Substitutions in a helical minibinder against a bacterial TolC family protein

The target, a TolC family protein or possibly one domain of it: LGYERSKLNKINAEITKQQTDINLQQNIYQSYTNAKAALLRFNASNKSVEASQKAYDFAAKRYEAGLSNTLDLITNQNNLLRTKLDRLNNQFDYIFRIKLLEFYKGQGIKL

The starting 80-residue minibinder: MASRSSSSASSRRRRMIKSAFSRMRRRLRSQASQVIEQFEQLARHGGNHEAAPEFPKEIRKLLASFLEEMDEEEAELLAL

Predicted complex (target, then binder):
Amino acid sequence: LGYERSKLNKINAEITKQQTDINLQQNIYQSYTNAKAALLRFNASNKSVEASQKAYDFAAKRYEAGLSNTLDLITNQNNLLRTKLDRLNNQFDYIFRIKLLEFYKGQGIKL
Amino acid sequence: MASRSSSSASSRRRRMIKSAFSRMRRRLRSQASQVIEQFEQLARHGGNHEAAPEFPKEIRKLLASFLEEMDEEEAELLAL
């Protein structure tokens, strides 16, 4: 009885450790995947800001030269605002996902 | 201003920019708070005691630093 209970307790402890390790690995993999996706979105939004900045610069030059109207200028200003806000959102999400990944990896190291 | 149309359009644009940044700041603060609360609930349920206070502090620092970056970006857009 004592030998059987001790053997069962050891098996239960081993299963609990394996489940804890699996859960931690799943959290790390999920965090890594989320961070990678966030980086790709941030990189894409950088390109969108670059394109909208160039479009605004051209619209401003055309407007100053009298070759376009205020609507064209405002449309490009609003698009630049939108792309910059999207980039800010994606930047924060990326940095936030990196912090989550660091947290889960730190738990694994400390534990 | 002498021109109602020009003054109204400029004022509307500035309000739109400020409103958009205000909404984003509120959203980011809410998101950070939700994650911190979820973490603190895990800590109360018996999580790692030494890790608990470090994570909320780091998230608050991250949020504060990013809000400063947003203030600079907002100022740049308002100058256009």
């Amino acid at each position: 009885l004592g030998y059987e209970r001790s053997k069962l307790n050891k098996i239960n402890a081993e299963i609990t450790k394996q489940q804890t390790d699996i859960n931690l690995q799943q959290n790390i993999y999920q965090s890594y995947t989320n961070a990678k996706a966030a980086l790709l979105r941030f990189n894409a939004s950088n390109k969108s800001v670059e394109a909208s900045q160039k479009a605004y610069d051209f619209a401003a030059k055309r407007y100053e030269a009298g070759l376009s109207n205020t609507l064209d200028l405002i449309t490009n200003q609003n698009n630049l605002l939108r792309t910059k806000l999207d980039r800010l959102n994606n930047q924060f999400d990326y940095i936030f996902r990196i912090k989550l990944l660091e947290f889960y990896k730190g738990q694994g190291i400390k534990l | 201003m002498a021109s109602r149309s020009s003054s109204s359009a400029s004022s509307r644009r500035r309000r739109m920019i400020k409103s958009a940044f205000s909404r984003m700041r509120r959203r980011l603060r809410s998101q950070a708070s939700q994650v911190i609360e979820q973490f603190e609930q895990l800590a109360r349920h018996g999580g790692n005691h030494e890790a608990a206070p470090e994570f909320p502090k780091e998230i608050r620092k991250l949020l504060a630093s990013f809000l400063e970056e947003m203030d600079e970006e907002e100022a740049e857009l308002l100058a256009l």

The site was a helical stretch of the target, with a hydrophobic strip running through Leu81, Leu85, Leu88, Phe92, Phe96 and Phe103, bordered by polar Lys84, Asn89 and Lys99. The binder laid two helices along it. Nothing was measured: all structures and outcomes here came from computational prediction. The starting design was the first lead.

Trial 1 combined p.Phe21Trp, p.Leu28Gln, p.Phe66Leu and p.Leu80Ile, and the predicted binding verdict was unfavorable. In the binder's first helix, Trp21 additionally reached target Leu81 and Gln28 hydrogen-bonded to target Asn89. In its second, Leu66 kept target Phe92 but lost Leu88 and Gln91, while binder Ile80 left target Tyr56. The pose shifted, and no single substitution could be blamed.

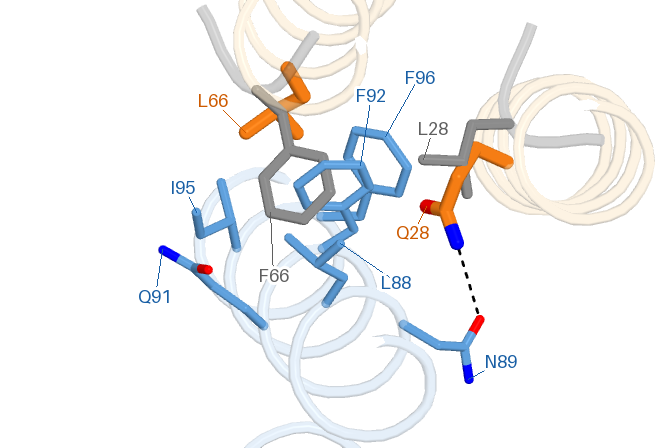
Substitutions p.Phe66Leu and p.Leu28Gln near target Leu88, Asn89, Gln91 and Phe92, with old side chains gray, new ones orange and target residues blue. In every panel, a dashed line is a polar contact in that particular model; a bond that most other predictions lack is treated as absent in the text.

In trial 2, p.Met70Leu was predicted to be favorable for binding, and it became the current lead. This second-helix side chain moved from target Leu88 to Phe92 as the pose shifted, and binder Arg27 gained a salt bridge to target Asp86. Leucine, branched and less flexible than methionine, may have seated better against the hydrophobic strip.

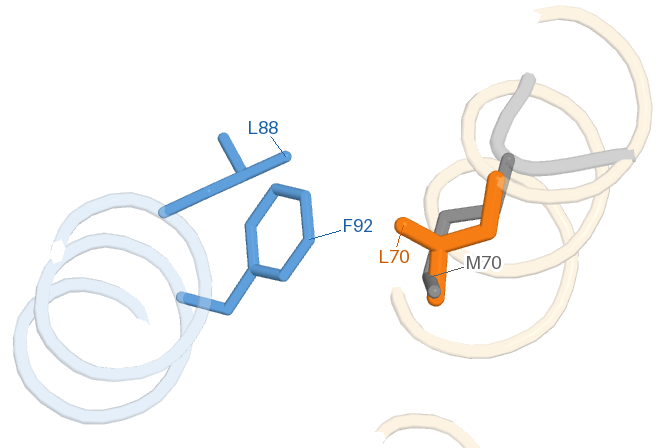
Substitution p.Met70Leu with target Leu88 and Phe92, the old binder overlaid on the new pose.

In trial 3, p.Arg27Lys, p.Leu42Glu, p.Asn48Asp and p.Glu73Ala together spared predicted affinity, and the lead stayed. Binder Lys27 still touched target Asn89 but lacked arginine's salt bridge and hydrogen bonds, while binder Glu42 gained a hydrogen bond to target Tyr104. Binder positions 48 and 73 had no steady contact before or after. The losses may have been minor, or offset.

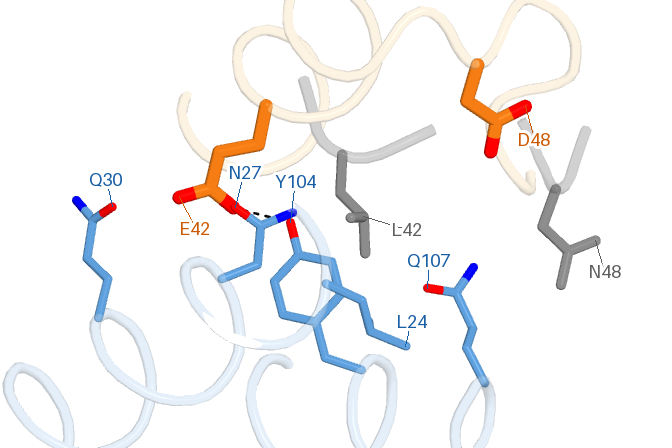
Substitutions p.Leu42Glu and p.Asn48Asp with target Leu24, Asn27 and Tyr104.

In trial 4, the binder with p.Glu69Lys was predicted to underperform the current lead by far, and was dropped. The second-helix glutamate had only grazed target Phe92. Lysine hydrogen-bonded to target Gln91, but the binder's Arg27 salt bridge and Gln31 contacts with target Asn89 and Asp93 disappeared. Charge reversal may have disturbed the wider interface.

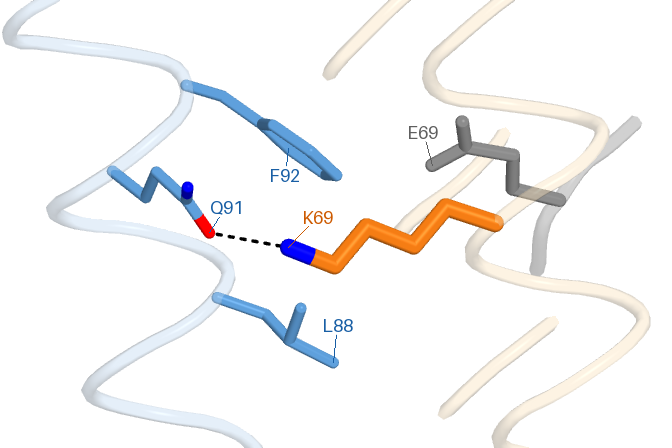
Substitution p.Glu69Lys with target Leu88, Gln91 and Phe92.

For p.Leu28Phe in trial 5, the computed verdict was unfavorable, and the lead stood. Binder Leu28 had rested against both target Phe92 and Phe96; phenylalanine kept only Phe92. The pose shifted and binder Arg27 lost its salt bridge, suggesting that the larger ring fitted poorly despite being hydrophobic.

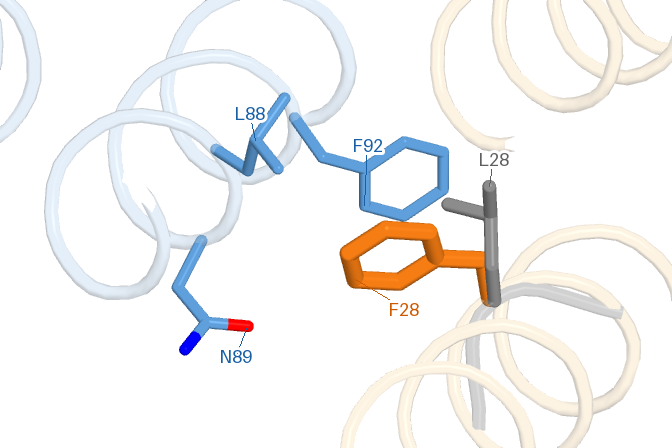
Substitution p.Leu28Phe with target Leu88, Asn89 and Phe92, the old binder overlaid on the new pose.

In trial 6, p.Ala32Asn was predicted to be strongly unfavorable for binding and was discarded. Both first-helix side chains touched target Phe96, but binder Arg27, Gln34 and Leu42 lost contacts elsewhere. A larger, polar amide probably suited this spot against an aromatic ring less well than a methyl group.

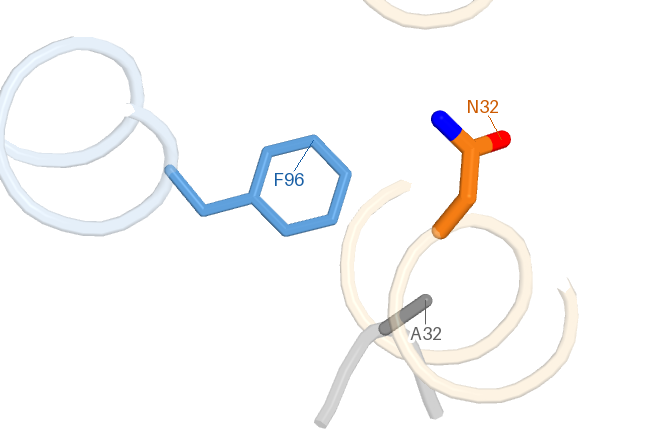
Substitution p.Ala32Asn with target Phe96.

In trial 7, p.Val35Gly with p.Ala51Glu boosted predicted affinity and became the current lead. Binder Val35 had contacted target Phe96, Arg97 and Leu100, whereas glycine scarcely reached Phe96. Binder Glu51 lay against target Phe103, which alanine had only brushed. In the shifted pose, binder Phe55 gained target Phe96 and binder Leu62 gained target Phe92. Removing bulk may have let the second helix settle, though neither substitution was tested alone.

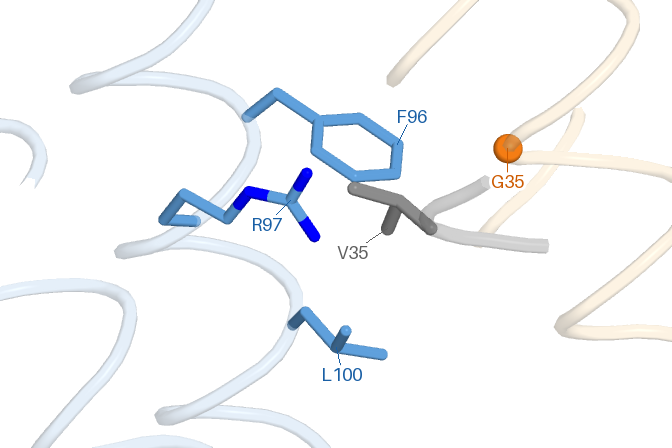
Substitution p.Val35Gly with target Phe96, Arg97 and Leu100.

In trial 8, the binder with p.Leu28Ala and p.Glu58Gln fell far short of the current lead in predicted binding and was not kept. Binder Ala28 retained target Phe92 but lost Asn89. Binder Gln58 touched target Phe103 instead of forming a salt bridge with Lys99. The pose moved and binder Phe55 lost contacts, so reduced packing, the missing charge or both could have mattered.

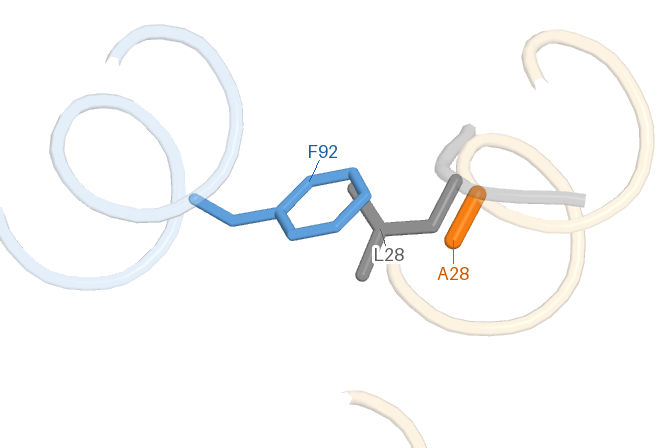
Substitution p.Leu28Ala with target Phe92, the old binder overlaid on the new pose.

Trial 9 combined p.Ala20Lys, p.Phe21Leu, p.Ile59Asn and p.Leu70Ile, and the predicted verdict was strongly unfavorable, leaving the lead unchanged. No reliable pose emerged. Previously, binder Ala20 and Phe21 had faced target Leu81 and Leu85, binder Ile59 had met target Phe96 and Lys99, and binder Leu70 had met target Leu88. Placing lysine and asparagine against the hydrophobic strip was a plausible but unisolated cause.

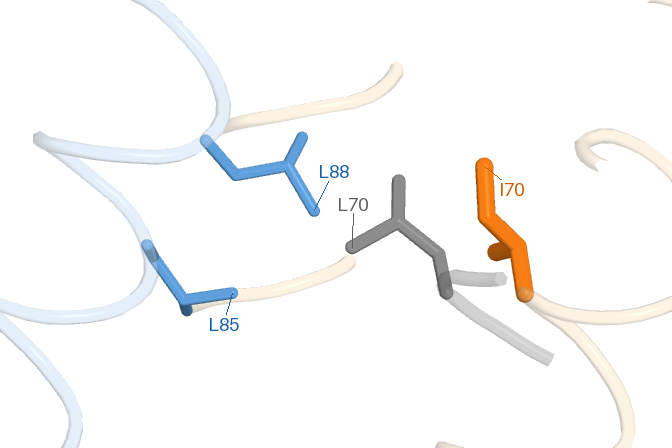
Substitution p.Leu70Ile with target Leu85 and Leu88, the variant overlaid on the earlier pose.

In trial 10, p.Leu80Met was neutral for predicted binding and was not adopted. Neither side chain at the binder's C-terminus held a steady target contact, which probably explained the indifference.

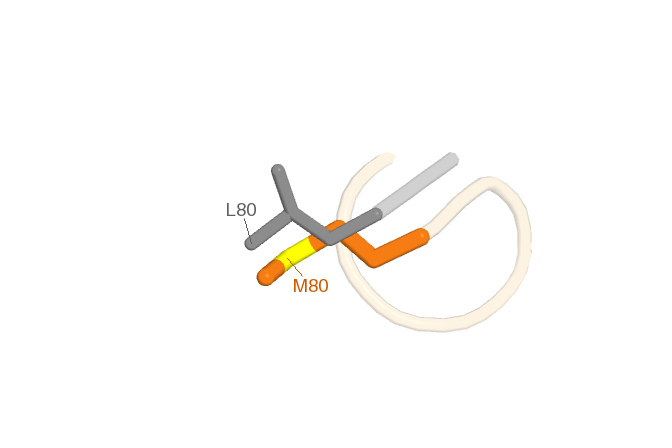
Substitution p.Leu80Met, with no target residue near enough to draw.

In trial 11, p.Arg27His with p.Phe55Leu severely compromised predicted affinity, so the lead stayed. Binder His27 hydrogen-bonded to target Asn89, which arginine had touched. Binder Leu55 kept target Lys99 and reached Phe103, but gave up Phe96 and Leu100 as the pose shifted. Loss of the ring's broad packing was a likely contributor.

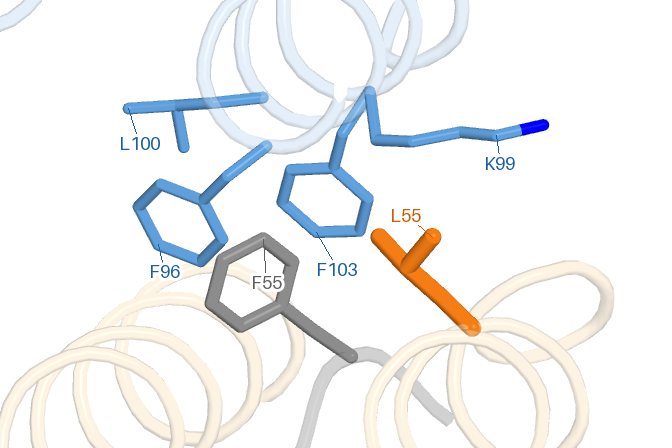
Substitution p.Phe55Leu with target Phe96, Lys99, Leu100 and Phe103.

In trial 12, the binder with p.Phe21Arg and p.Leu62Phe was predicted to trail the current lead badly and was set aside. Binder Arg21 abandoned target Leu81 and Leu85, a poor surface for a charge. Binder Phe62 added target Phe96 to Phe92 and Ile95, but binder Phe66 and Glu69 lost contacts. Either the arginine or crowding by the new ring could have been responsible.

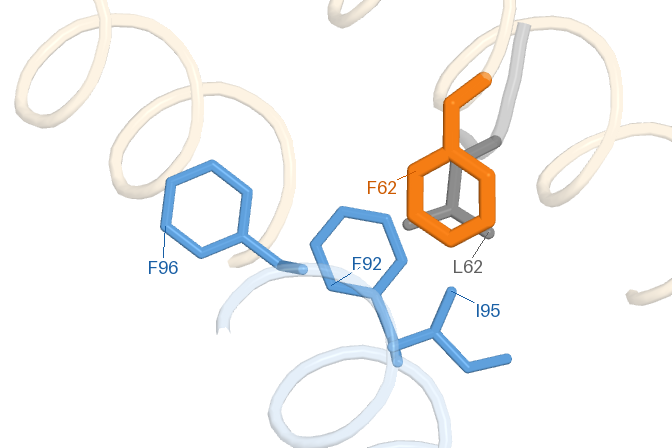
Substitution p.Leu62Phe with target Phe92, Ile95 and Phe96.

For p.Met1Asn in trial 13, the computed verdict was neutral, and the lead was retained. The binder's N-terminal residue had no lasting target contact in either form.

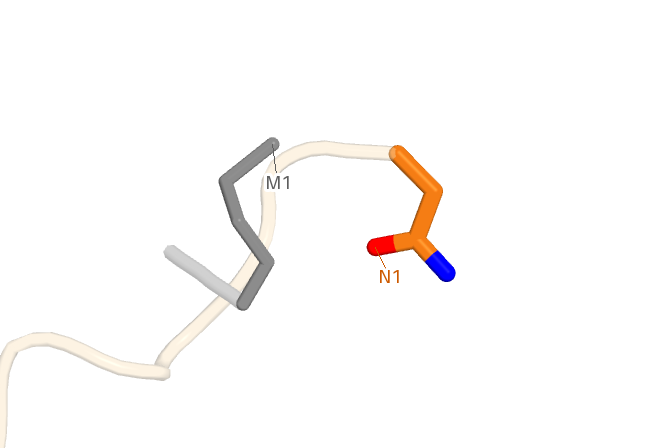
Substitution p.Met1Asn, the old binder overlaid on the new pose, with no target residue near enough to draw.

In trial 14, the combination of p.Met1Asn, p.Gln31Lys, p.Leu77Phe and p.Leu80Met was predicted to be favorable for binding and became the current lead. Where binder Gln31 had only skimmed the surface, lysine lay against target Phe92, hydrogen-bonded to Asn89 and formed a salt bridge with Asp93. Binder Phe77 extended leucine's contact with target Leu81 to target Leu80 and Lys84. Binder Met80 now reached target Tyr56 and Gln77, while binder Asn1 remained free. Both terminal substitutions had been neutral alone, pointing toward Lys31, Phe77 or a joint effect.

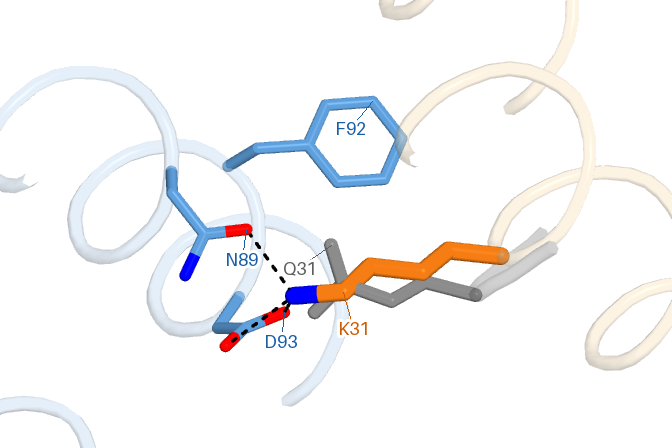
Substitution p.Gln31Lys with target Asn89, Phe92 and Asp93.

In trial 15, p.Leu28Asp sharply compromised predicted affinity and was rejected. Binder Leu28 had packed against target Phe92, and with aspartate no dependable pose was found. Burying a carboxylate against that ring would probably have been costly.

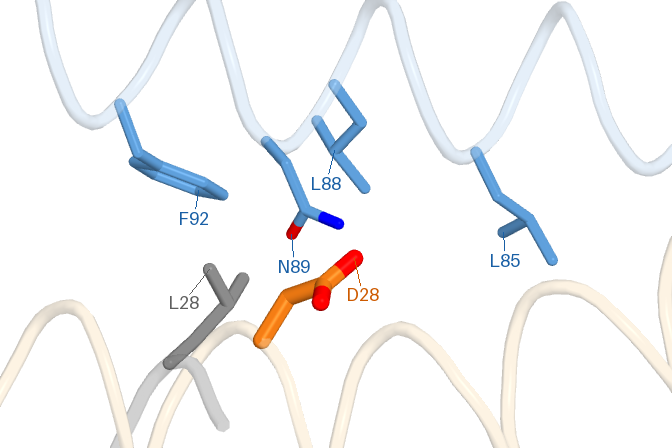
Substitution p.Leu28Asp with target Leu85, Leu88, Asn89 and Phe92.

In trial 16, the binder with p.Arg13Gln and p.Phe66Leu roughly matched the current lead in predicted binding and did not replace it. Binder Gln13 kept arginine's hydrogen bond to target Gln77 and added one to Asn78. Binder Leu66 kept target Gln91 and Phe92 but lost Leu88 and Ile95. The salt bridge from binder Glu58 to target Lys99 also went, so neither it nor a ring at binder position 66 appeared indispensable.

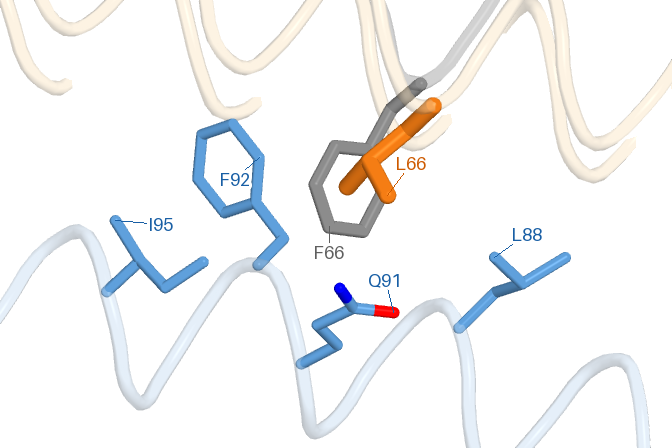
Substitution p.Phe66Leu with target Leu88, Gln91, Phe92 and Ile95.

Trial 17 combined p.Arg13Met, p.Met24Val, p.Ala32Glu and p.Glu69Asp, and the predicted verdict was strongly unfavorable, so the lead stood. The complex could not be placed with confidence. The substitutions removed binder Arg13's hydrogen bonding to target Gln77, shortened side chains that had reached target Leu85 and Leu88, and put a charge near target Phe92. Their effects could not be separated.

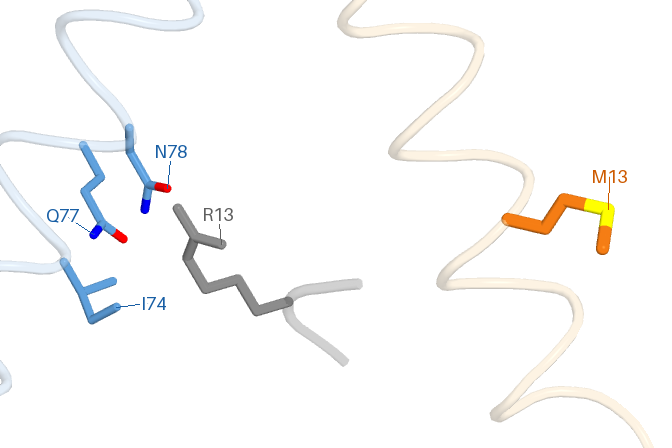
Substitution p.Arg13Met with target Ile74, Gln77 and Asn78, the variant overlaid on the earlier pose.

In trial 18, p.Ser3Val with p.Ala43Gly was neutral for predicted binding and was not carried forward. Neither first-helix position steadily touched the target before or after, although binder Arg13 lost contact with target Ile74.

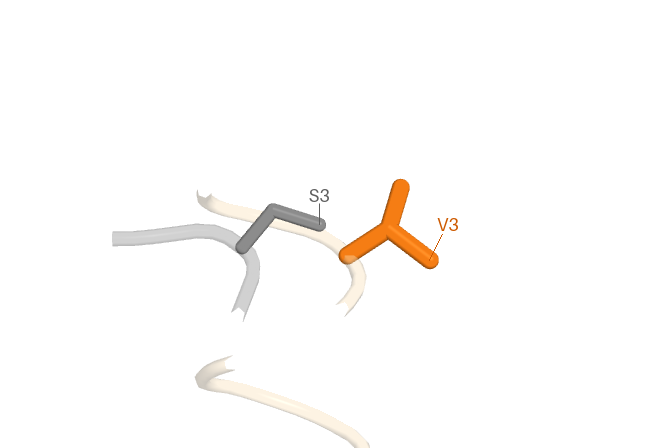
Substitution p.Ser3Val, the old binder overlaid on the new pose, with no target residue near enough to draw.

The best design came from trial 14 and carried p.Met1Asn, p.Gln31Lys, p.Val35Gly, p.Ala51Glu, p.Met70Leu, p.Leu77Phe and p.Leu80Met. It was predicted to bind far better than the start, with a confidently modelled interface.

Its sequence: NASRSSSSASSRRRRMIKSAFSRMRRRLRSKASQGIEQFEQLARHGGNHEEAPEFPKEIRKLLASFLEELDEEEAEFLAM

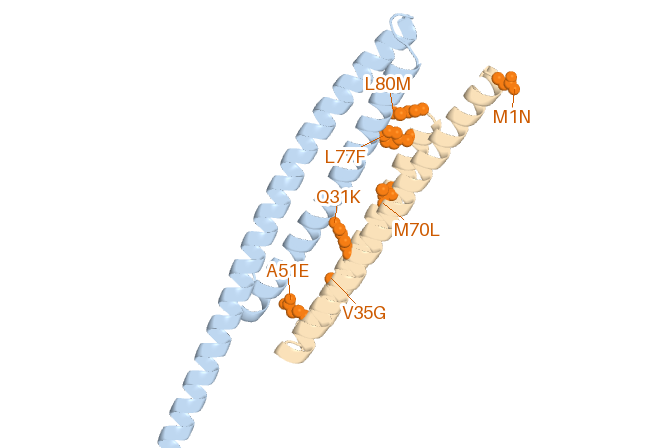
The final complex, with the target pale blue, the binder pale orange and side chains differing from the start as orange spheres.

The predictions favored covering the target's hydrophobic strip with well-fitted nonpolar side chains. Binder Phe21 and Met24 covered target Leu85, binder Leu70 met target Leu88, and binder Phe55 and Ile59 covered target Phe96. Target Phe92 was central, contacted by binder Leu28, Leu62 and Phe66. Leucine was preferred at binder position 28, where phenylalanine and aspartate each fared worse alone, whereas position 66 tolerated leucine in one combination.

Around that core, the favored design placed Lys31 by target Asn89 and Asp93, acidic Glu58 and Glu73 by target Lys99 and Lys84, and a hydrogen-bonding residue at position 13 by target Gln77. It also had Phe77 against target Leu80 and Leu81, and Gly35 paired with Glu51, though these were supported only in combination. The predictions argued against a larger polar residue at binder position 32, lysine at 69, and generally putting charge on the strip or trading its packing for an extra hydrogen bond.